Researcher: What surface does this minibinder cover on its target, deoxyuridine 5'-triphosphate nucleotidohydrolase from Buchnera aphidicola?

The target sequence is MCKKSIINLKILDIHRYSIFPLFLHRIHGVVGLYLRTCLNKEILCISPNCSKLLSTGISLRGFDIVPSDIQYLLLPRSGLGYTKNIVFGNFIEHIKTLYEGELKLSIWNRGKLNFYLNPGEIIAHLVFISYLNIKVNFIF

The 72-residue starting binder is SKMALLTVIKEQIDISEDQVIHQPEHADEYKQLISELEEIRAQALANDDPEILKILRQQEMAVYNRYNEIVN

A model of the two together, with the target as the first chain:
Amino acid sequence: MCKKSIINLKILDIHRYSIFPLFLHRIHGVVGLYLRTCLNKEILCISPNCSKLLSTGISLRGFDIVPSDIQYLLLPRSGLGYTKNIVFGNFIEHIKTLYEGELKLSIWNRGKLNFYLNPGEIIAHLVFISYLNIKVNFIF
Amino acid sequence: SKMALLTVIKEQIDISEDQVIHQPEHADEYKQLISELEEIRAQALANDDPEILKILRQQEMAVYNRYNEIVN
Repeated sequence: MCKKSIINLKILDIHRYSIFPLFLHRIHGVVGLYLRTCLNKEILCISPNCSKLLSTGISLRGFDIVPSDIQYLLLPRSGLGYTKNIVFGNFIEHIKTLYEGELKLSIWNRGKLNFYLNPGEIIAHLVFISYLNIKVNFIF
Repeated sequence: SKMALLTVIKEQIDISEDQVIHQPEHADEYKQLISELEEIRAQALANDDPEILKILRQQEMAVYNRYNEIVN
């Protein structure tokens, strides 16, 4: 029988997620979660060279003990870096985020154009991964 | 609103189409959901009646719940 590890996500912005639901995806058995910004019904503008810390309205703080060999990757929506010059400041989050509340997205506009986000727009995804236990040998 | 519903439907169709590619063992299930979403989208585009749109949103939510059962 295949056993799945369980990660509990807490929905903090219940109203927003009643309108724009959270979507999972699965690729080769790897689960990911599309992340939305939970904006107040207004288009967000991030000016050139400005940074923003954006709310997601969810928390990794669940009721479970997080397995020690599970981490997550924060990945941008496809094309944000190349076509829009958006850089994420948080790429890999340590397990400590379970004790710090809401998952936040650190975004920096490196481009020369304004970057616009609609309320609840998907801008990233969170992928759950495991470590390999490896030993490194150096060969001369 | 009608625009929010249409946005969510388009997102769900696009995401489900990706899942057809990445989970071929469930492709027929995702394709069924896509077909249902296309029908809901057609009805939403044809209607501005708030009561009809409320029913369509409920139908979209039922599809969303079925999607999560497949993917999870």

Modeller: Mainly the target's stretch from F20 to I27, a hydrophobic loop running into a strand, with Y34 and R36 alongside. The binder meets it with helices 1 and 3 and adjoining loops. All structures here are predicted, and outcomes are computed from their interfaces, not measured.

Researcher: The first trial makes A4M and V8I in helix 1. What happens?

Modeller: Predicted binding is about unchanged. Binder M4 keeps alanine's contact with target F20 and also reaches I19, while binder I8 lies against target F20 and P21 as valine does. Larger hydrophobic groups fit here without evident benefit, so the starting design stays.

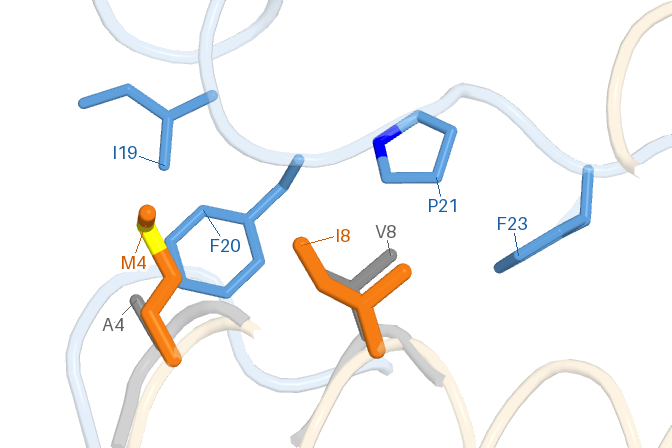
A4M and V8I near target I19, F20, P21 and F23, with old side chains gray, new ones orange and target residues blue. Only one of the repeated predictions is pictured each time, with dashes for its possible hydrogen bonds; the text counts only contacts that most of the models share.

Researcher: What about M61F and N68R in helix 3?

Modeller: They score level with the start. Binder position 61 has no lasting target contact with either side chain, and arginine at 68 gives up only asparagine's faint touch on target L24.

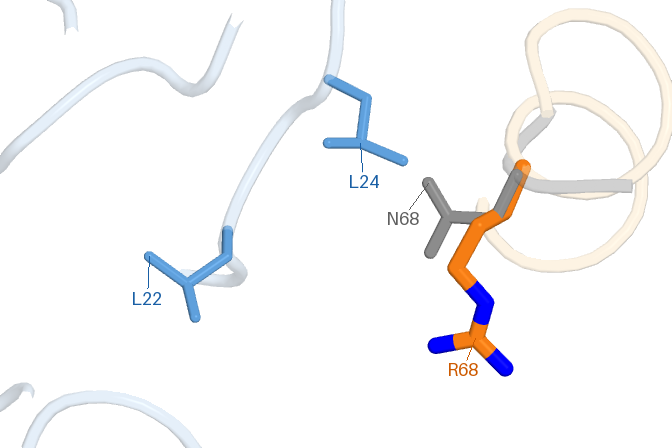
N68R beside target L22 and L24.

Researcher: And H22R at the end of helix 1, with Q23M in the following loop?

Modeller: Neither gain nor loss is predicted. Binder R22 rests on target I27 and binder M23 on target R26, just like the originals. These contacts seem undemanding about side-chain chemistry.

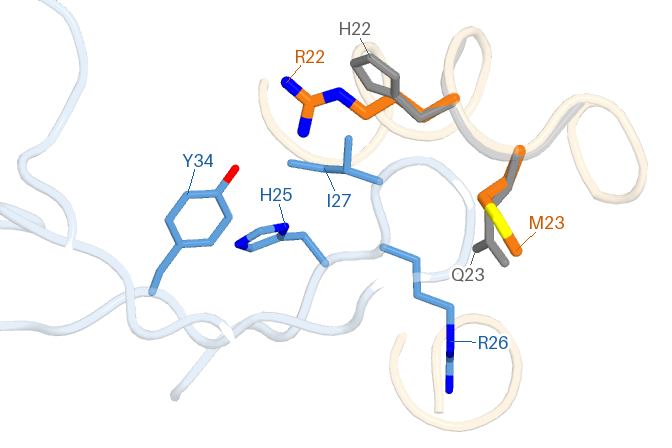
H22R and Q23M with target H25, R26, I27 and Y34.

Researcher: How do Y64K and V71Y fare in helix 3?

Modeller: This is a far poorer predicted binder, with no reliable placement on the target. In the start, binder Y64 covers target P21, L22 and F23 and hydrogen-bonds to the L22 backbone. Binder V71 fits against target L24, H25 and R26, with a backbone hydrogen bond to R26. Losing the ring at 64 or crowding 71 could each explain it.

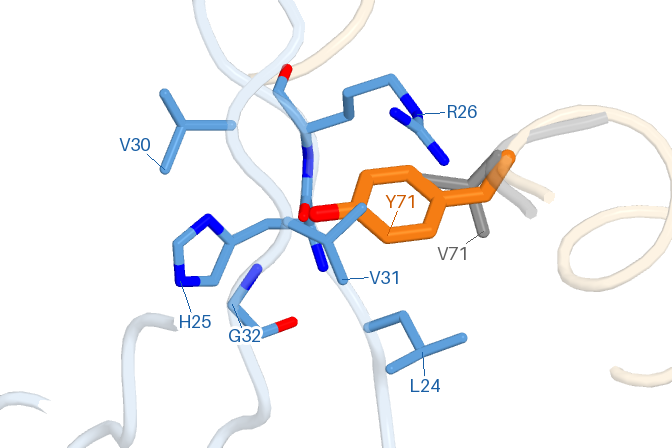
V71Y laid onto the earlier design's pose, near target L24, H25 and R26.

Researcher: Suppose the mutations are A4L and V71T.

Modeller: The score hardly moves. Binder L4 touches target I19 as well as F20. Binder T71 stops packing against target R26 but keeps the backbone bond and the L24 and H25 contacts, while binder N68 gains a hydrogen bond to the target's L22 backbone. Threonine's valine-like shape probably makes it acceptable.

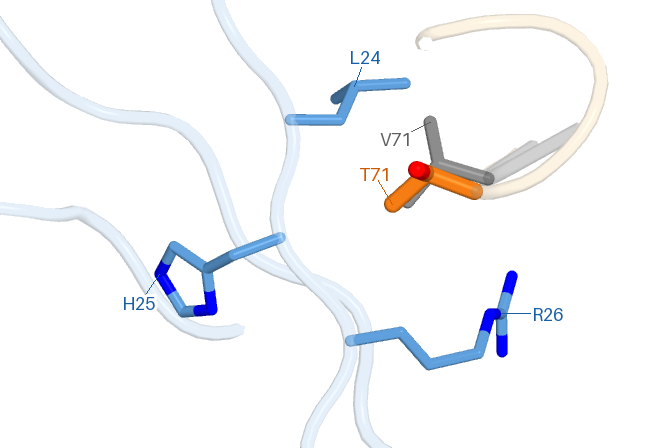
V71T against target L24, H25 and R26.

Researcher: What do Q12M and Q19G do in helix 1?

Modeller: They leave predicted binding roughly where it is. Binder M12 keeps glutamine's contact with target F23. Glycine at 19 loses both the packing on target H25 and the hydrogen bond to the R26 backbone. Meanwhile binder E11 reaches target F23 and binder R57 reaches target I19, so either Q19 is dispensable or other changes compensate.

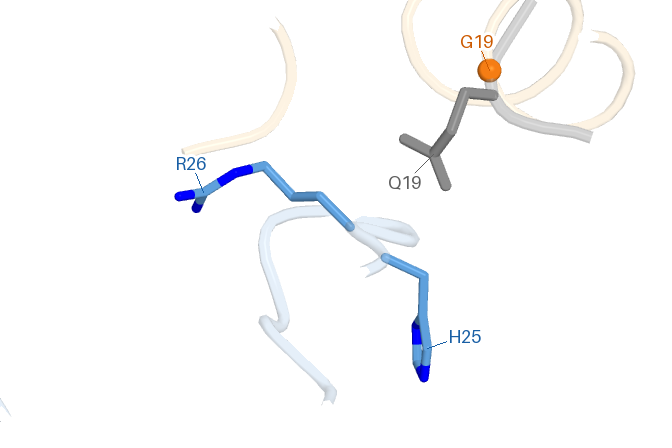
Q19G beside target H25 and R26.

Researcher: How about H22M in helix 1 with Y64H in helix 3?

Modeller: The pair scores far below the start, and no dependable complex emerges. Binder H22's contact with target I27 survives a change to arginine, so I suspect position 64 more. Histidine is smaller and more polar than tyrosine and may cover target P21 and F23 poorly, though this trial cannot separate the mutations.

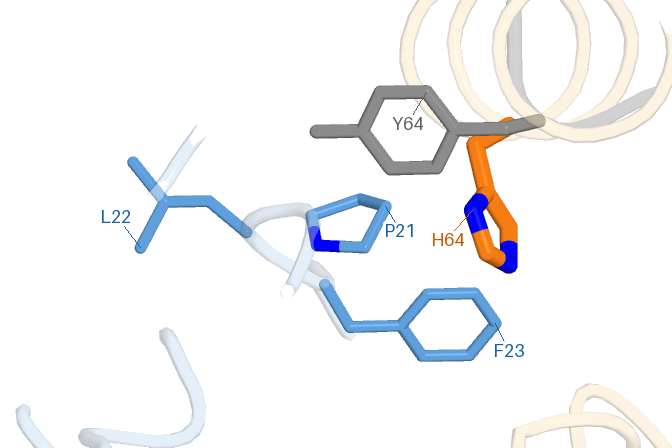
Y64H with target P21, L22 and F23.

Researcher: What comes of Q12F in helix 1 and N72Q at the C-terminus?

Modeller: This is a better predicted binder and becomes the best design so far. Binder F12 replaces a polar amide with an aromatic ring against target F23, plausibly a better hydrophobic match. Binder Q72 retains asparagine's backbone hydrogen bonds to target K4 and R26 and its packing on L24. Binder A4 loses touch with target F20. Both mutations carry forward, and neither can take sole credit.

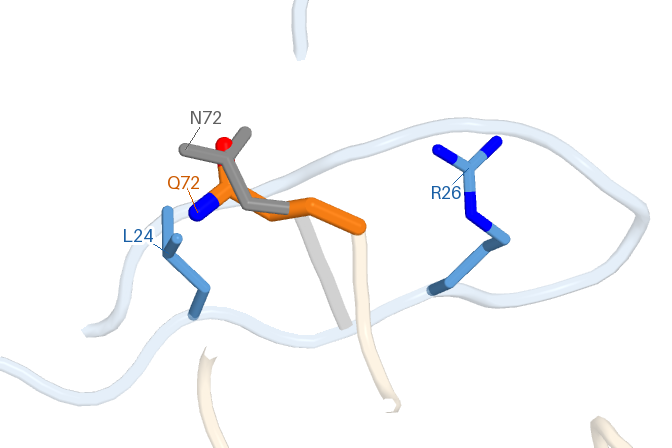
N72Q next to target L24 and R26.

Researcher: On that design, what about I15V in helix 1 and Q72R?

Modeller: They are predicted to weaken binding greatly. Binder V15 still meets target F23 and Y34, though with one carbon fewer. Binder R72 only grazes target K4 and R26, losing glutamine's backbone bonds and L24 contact. Its positive charge may be unwelcome beside those basic residues.

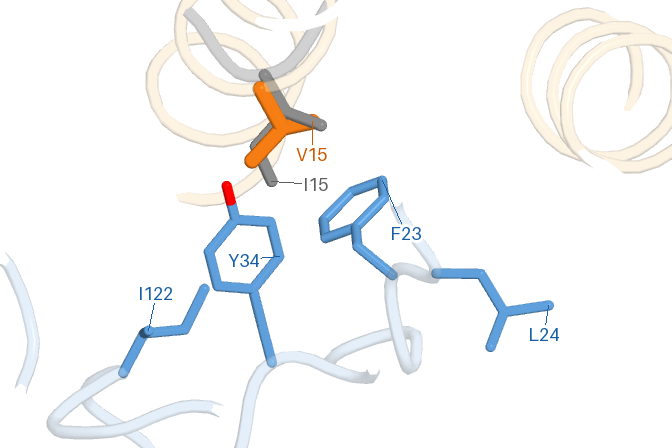
I15V among target F23, L24, Y34 and I122.

Researcher: And E11S in helix 1 with E60D in helix 3?

Modeller: That variant is far inferior by the score. Binder E11 forms a salt bridge with target R36, which short, neutral serine scarcely reaches. Binder D60 loses only a marginal contact with target P21, and binder Y67 gains one with target F23. The missing salt bridge is the likelier cause.

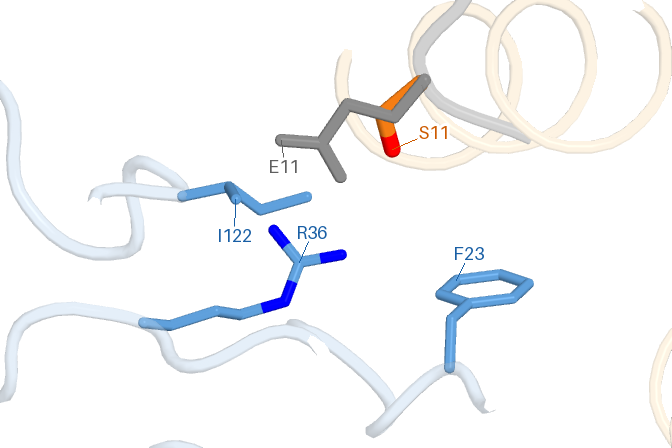
E11S near target F23, R36 and I122.

Researcher: What follows from Q19N in helix 1 and Q23W in the loop?

Modeller: They are expected to hurt a great deal. Binder N19 loses target H25 and the hydrogen bond to the R26 backbone. Binder W23 still leans on target R26, but binder Q72 loses its bond to that residue. Since glycine at 19 is tolerated in another pairing, shortening alone is an incomplete explanation; tryptophan's bulk may disturb the fit around target R26.

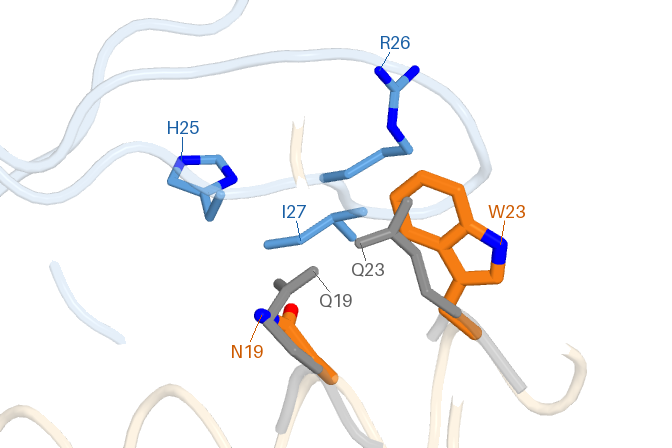
Q19N and Q23W with target H25, R26 and I27.

Researcher: How do I9L in helix 1 and N65K in helix 3 compare?

Modeller: They score above the best design so far, and both are kept. Neither position has a sustained target contact before or after. Elsewhere, binder E11 gains packing on target I122, binder Y67 on target F23, and binder N68 bonds to the target's L22 backbone, while binder Y64 lets go of L22. The helices may settle differently, but the contacts do not establish why this helps.

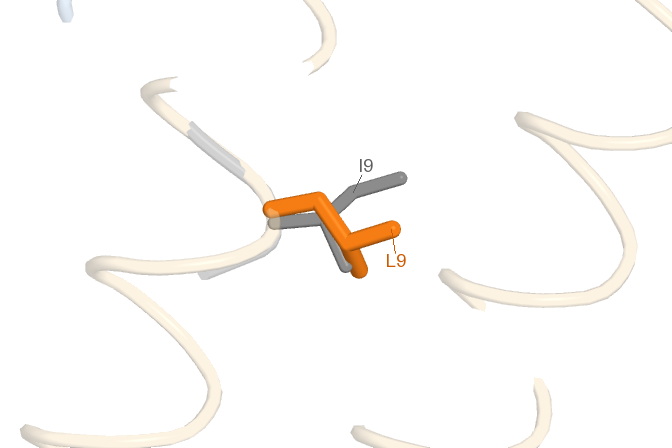
I9L, with no target residue close enough to be drawn.

Researcher: Building on that, what about R57D and M61H in helix 3?

Modeller: The result scores far below it. Binder R57 hydrogen-bonds to the backbone of target S18 and I19; aspartate makes no such contact, being short and unable to donate to carbonyls. Binder H61 loses methionine's slight touch on target S18. The binder also shifts, separating its Y67 from target F23 and breaking its N68 bonds to the target's L22 and L24 backbone. Either mutation could contribute.

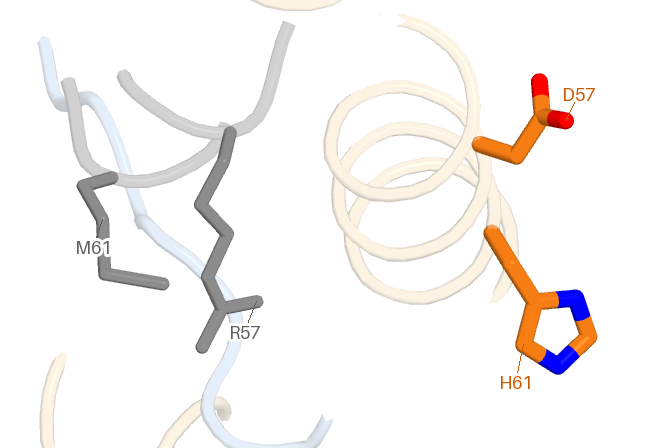
R57D and M61H, with the old binder laid onto the new pose and no target residue close enough to be drawn.

Researcher: What is the effect of A4N and E11M in helix 1?

Modeller: They make a poorer predicted binder. Binder N4 touches target I19 instead of F20. Binder M11 lies against target R36 but cannot form the salt bridge, and it loses I122. Binder Y64 regains target L22, while binder Y67 loses target F23 and binder N68 loses its backbone bonds. As with serine, the results suggest that position 11 needs its charge.

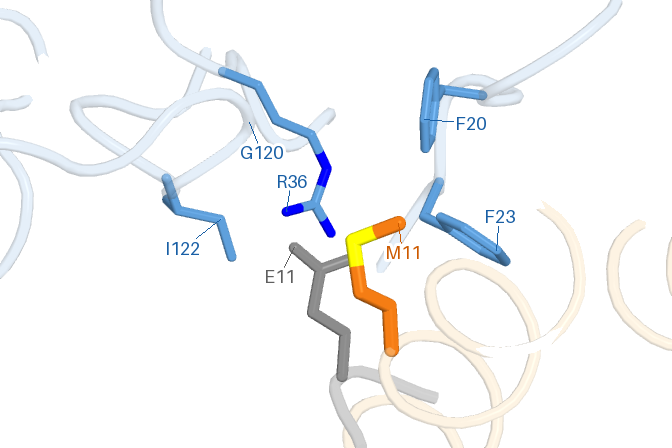
E11M among target F20, F23, R36, G120 and I122.

Researcher: And E11P with Q19E, in the same helix?

Modeller: A large loss of binding is predicted, with no trustworthy docked structure. Proline removes the charge that pairs with target R36 and may kink the binder's helix. Glutamate at 19 lacks the amide that can donate a hydrogen bond to the target's R26 backbone. Their shares of the loss are unknown.

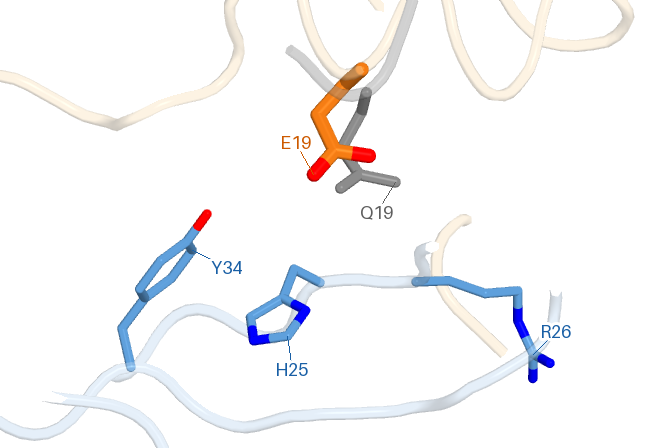
Q19E laid onto the earlier design's pose, near target H25, R26 and Y34.

Researcher: What happens with M61H and Y64E in helix 3?

Modeller: This variant is much inferior by the score. Binder H61 brushes target S18 as methionine does, but binder E64 keeps only target P21 and loses F23. Binder V8 also loses target F20, and binder R57 its bond to target S18. A carboxylate probably suits this hydrophobic patch badly, although histidine at 61 is not cleared.

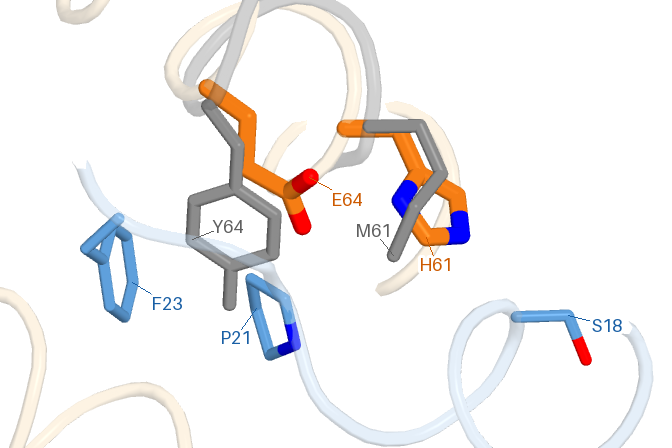
Y64E and M61H with target S18, P21 and F23.

Researcher: How about H22W in helix 1 and V71F in helix 3?

Modeller: They score far below the best design so far, and the binder's position becomes uncertain. Large rings replace binder H22 against target I27 and binder V71 against target L24, H25 and R26. Together with the tyrosine and threonine results, this suggests limited room at 71, though tryptophan may interfere too.

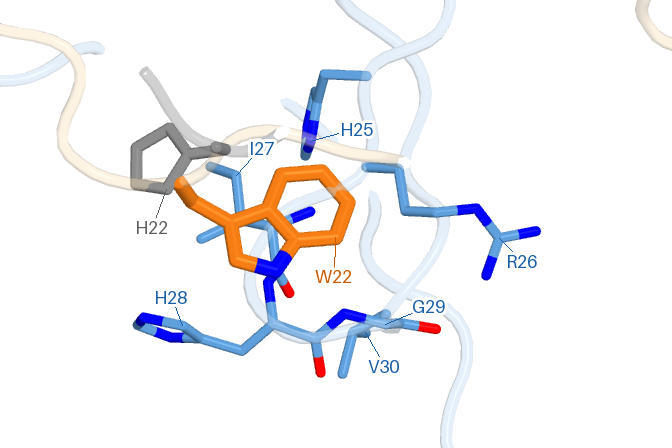
H22W laid onto the earlier design's pose, near target H25, R26, I27 and H28.

Researcher: And H22D in helix 1 with R57K in helix 3?

Modeller: That is about even by the score, so neither is adopted. Binder D22 still touches target I27. Binder K57 keeps the hydrogen bond to the target's I19 backbone but not S18, so lysine seems an adequate donor. Binder Y64 regains target L22, while binder E11, Y67 and N68 lose their respective contacts with target I122, F23 and L22.

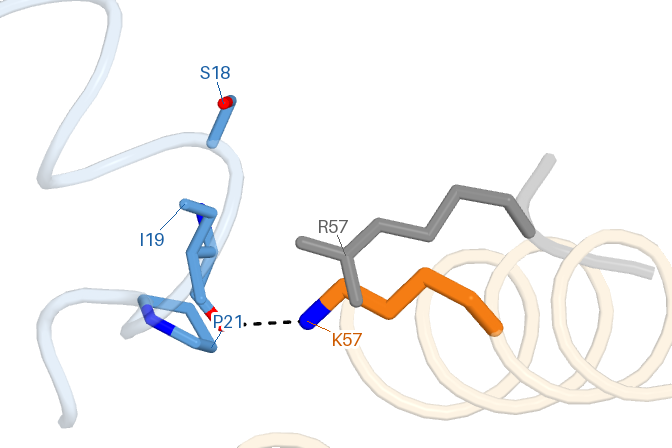
R57K beside target S18, I19 and P21.

Researcher: Which design is best overall?

Modeller: The one carrying I9L, Q12F, N65K and N72Q. It scores far above the start, and its interface is predicted with confidence.

Its sequence is SKMALLTVLKEFIDISEDQVIHQPEHADEYKQLISELEEIRAQALANDDPEILKILRQQEMAVYKRYNEIVQ

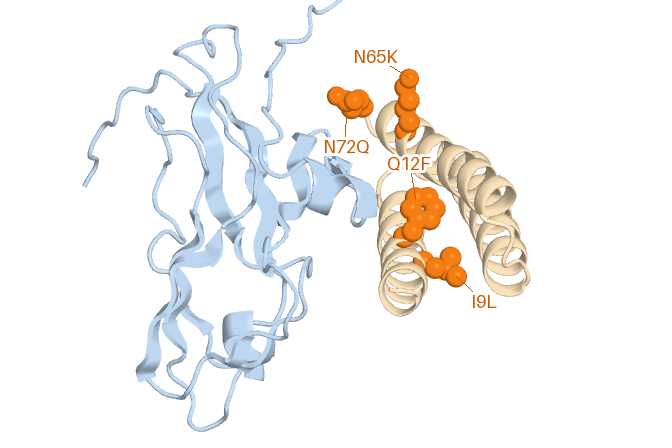
The final complex, with the target pale blue, the binder pale orange and side chains that differ from the start as orange spheres.

Researcher: What does this target want from a binder?

Modeller: The predictions favor hydrophobic cover over target F20, P21 and F23, supplied by binder V8, F12, I15, Y64 and Y67. Around it, they favor glutamate at binder 11 to pair with target R36, and a long, positive donor at 57 for the backbone near target I19. Along target L22 to R26, binder Q19, Y67, N68, V71 and Q72 provide hydrogen bonds involving the backbone, with a small branched side chain preferred at 71. Binder position 22 accepts either charge, and 4 accepts larger hydrophobic residues.

The predictions argue against removing the charge at binder 11, replacing Y64 with polar or charged residues, and placing aspartate at 57, large rings at 71, tryptophan at 23 or arginine at 72. Each of these preferences is inferred from paired mutations.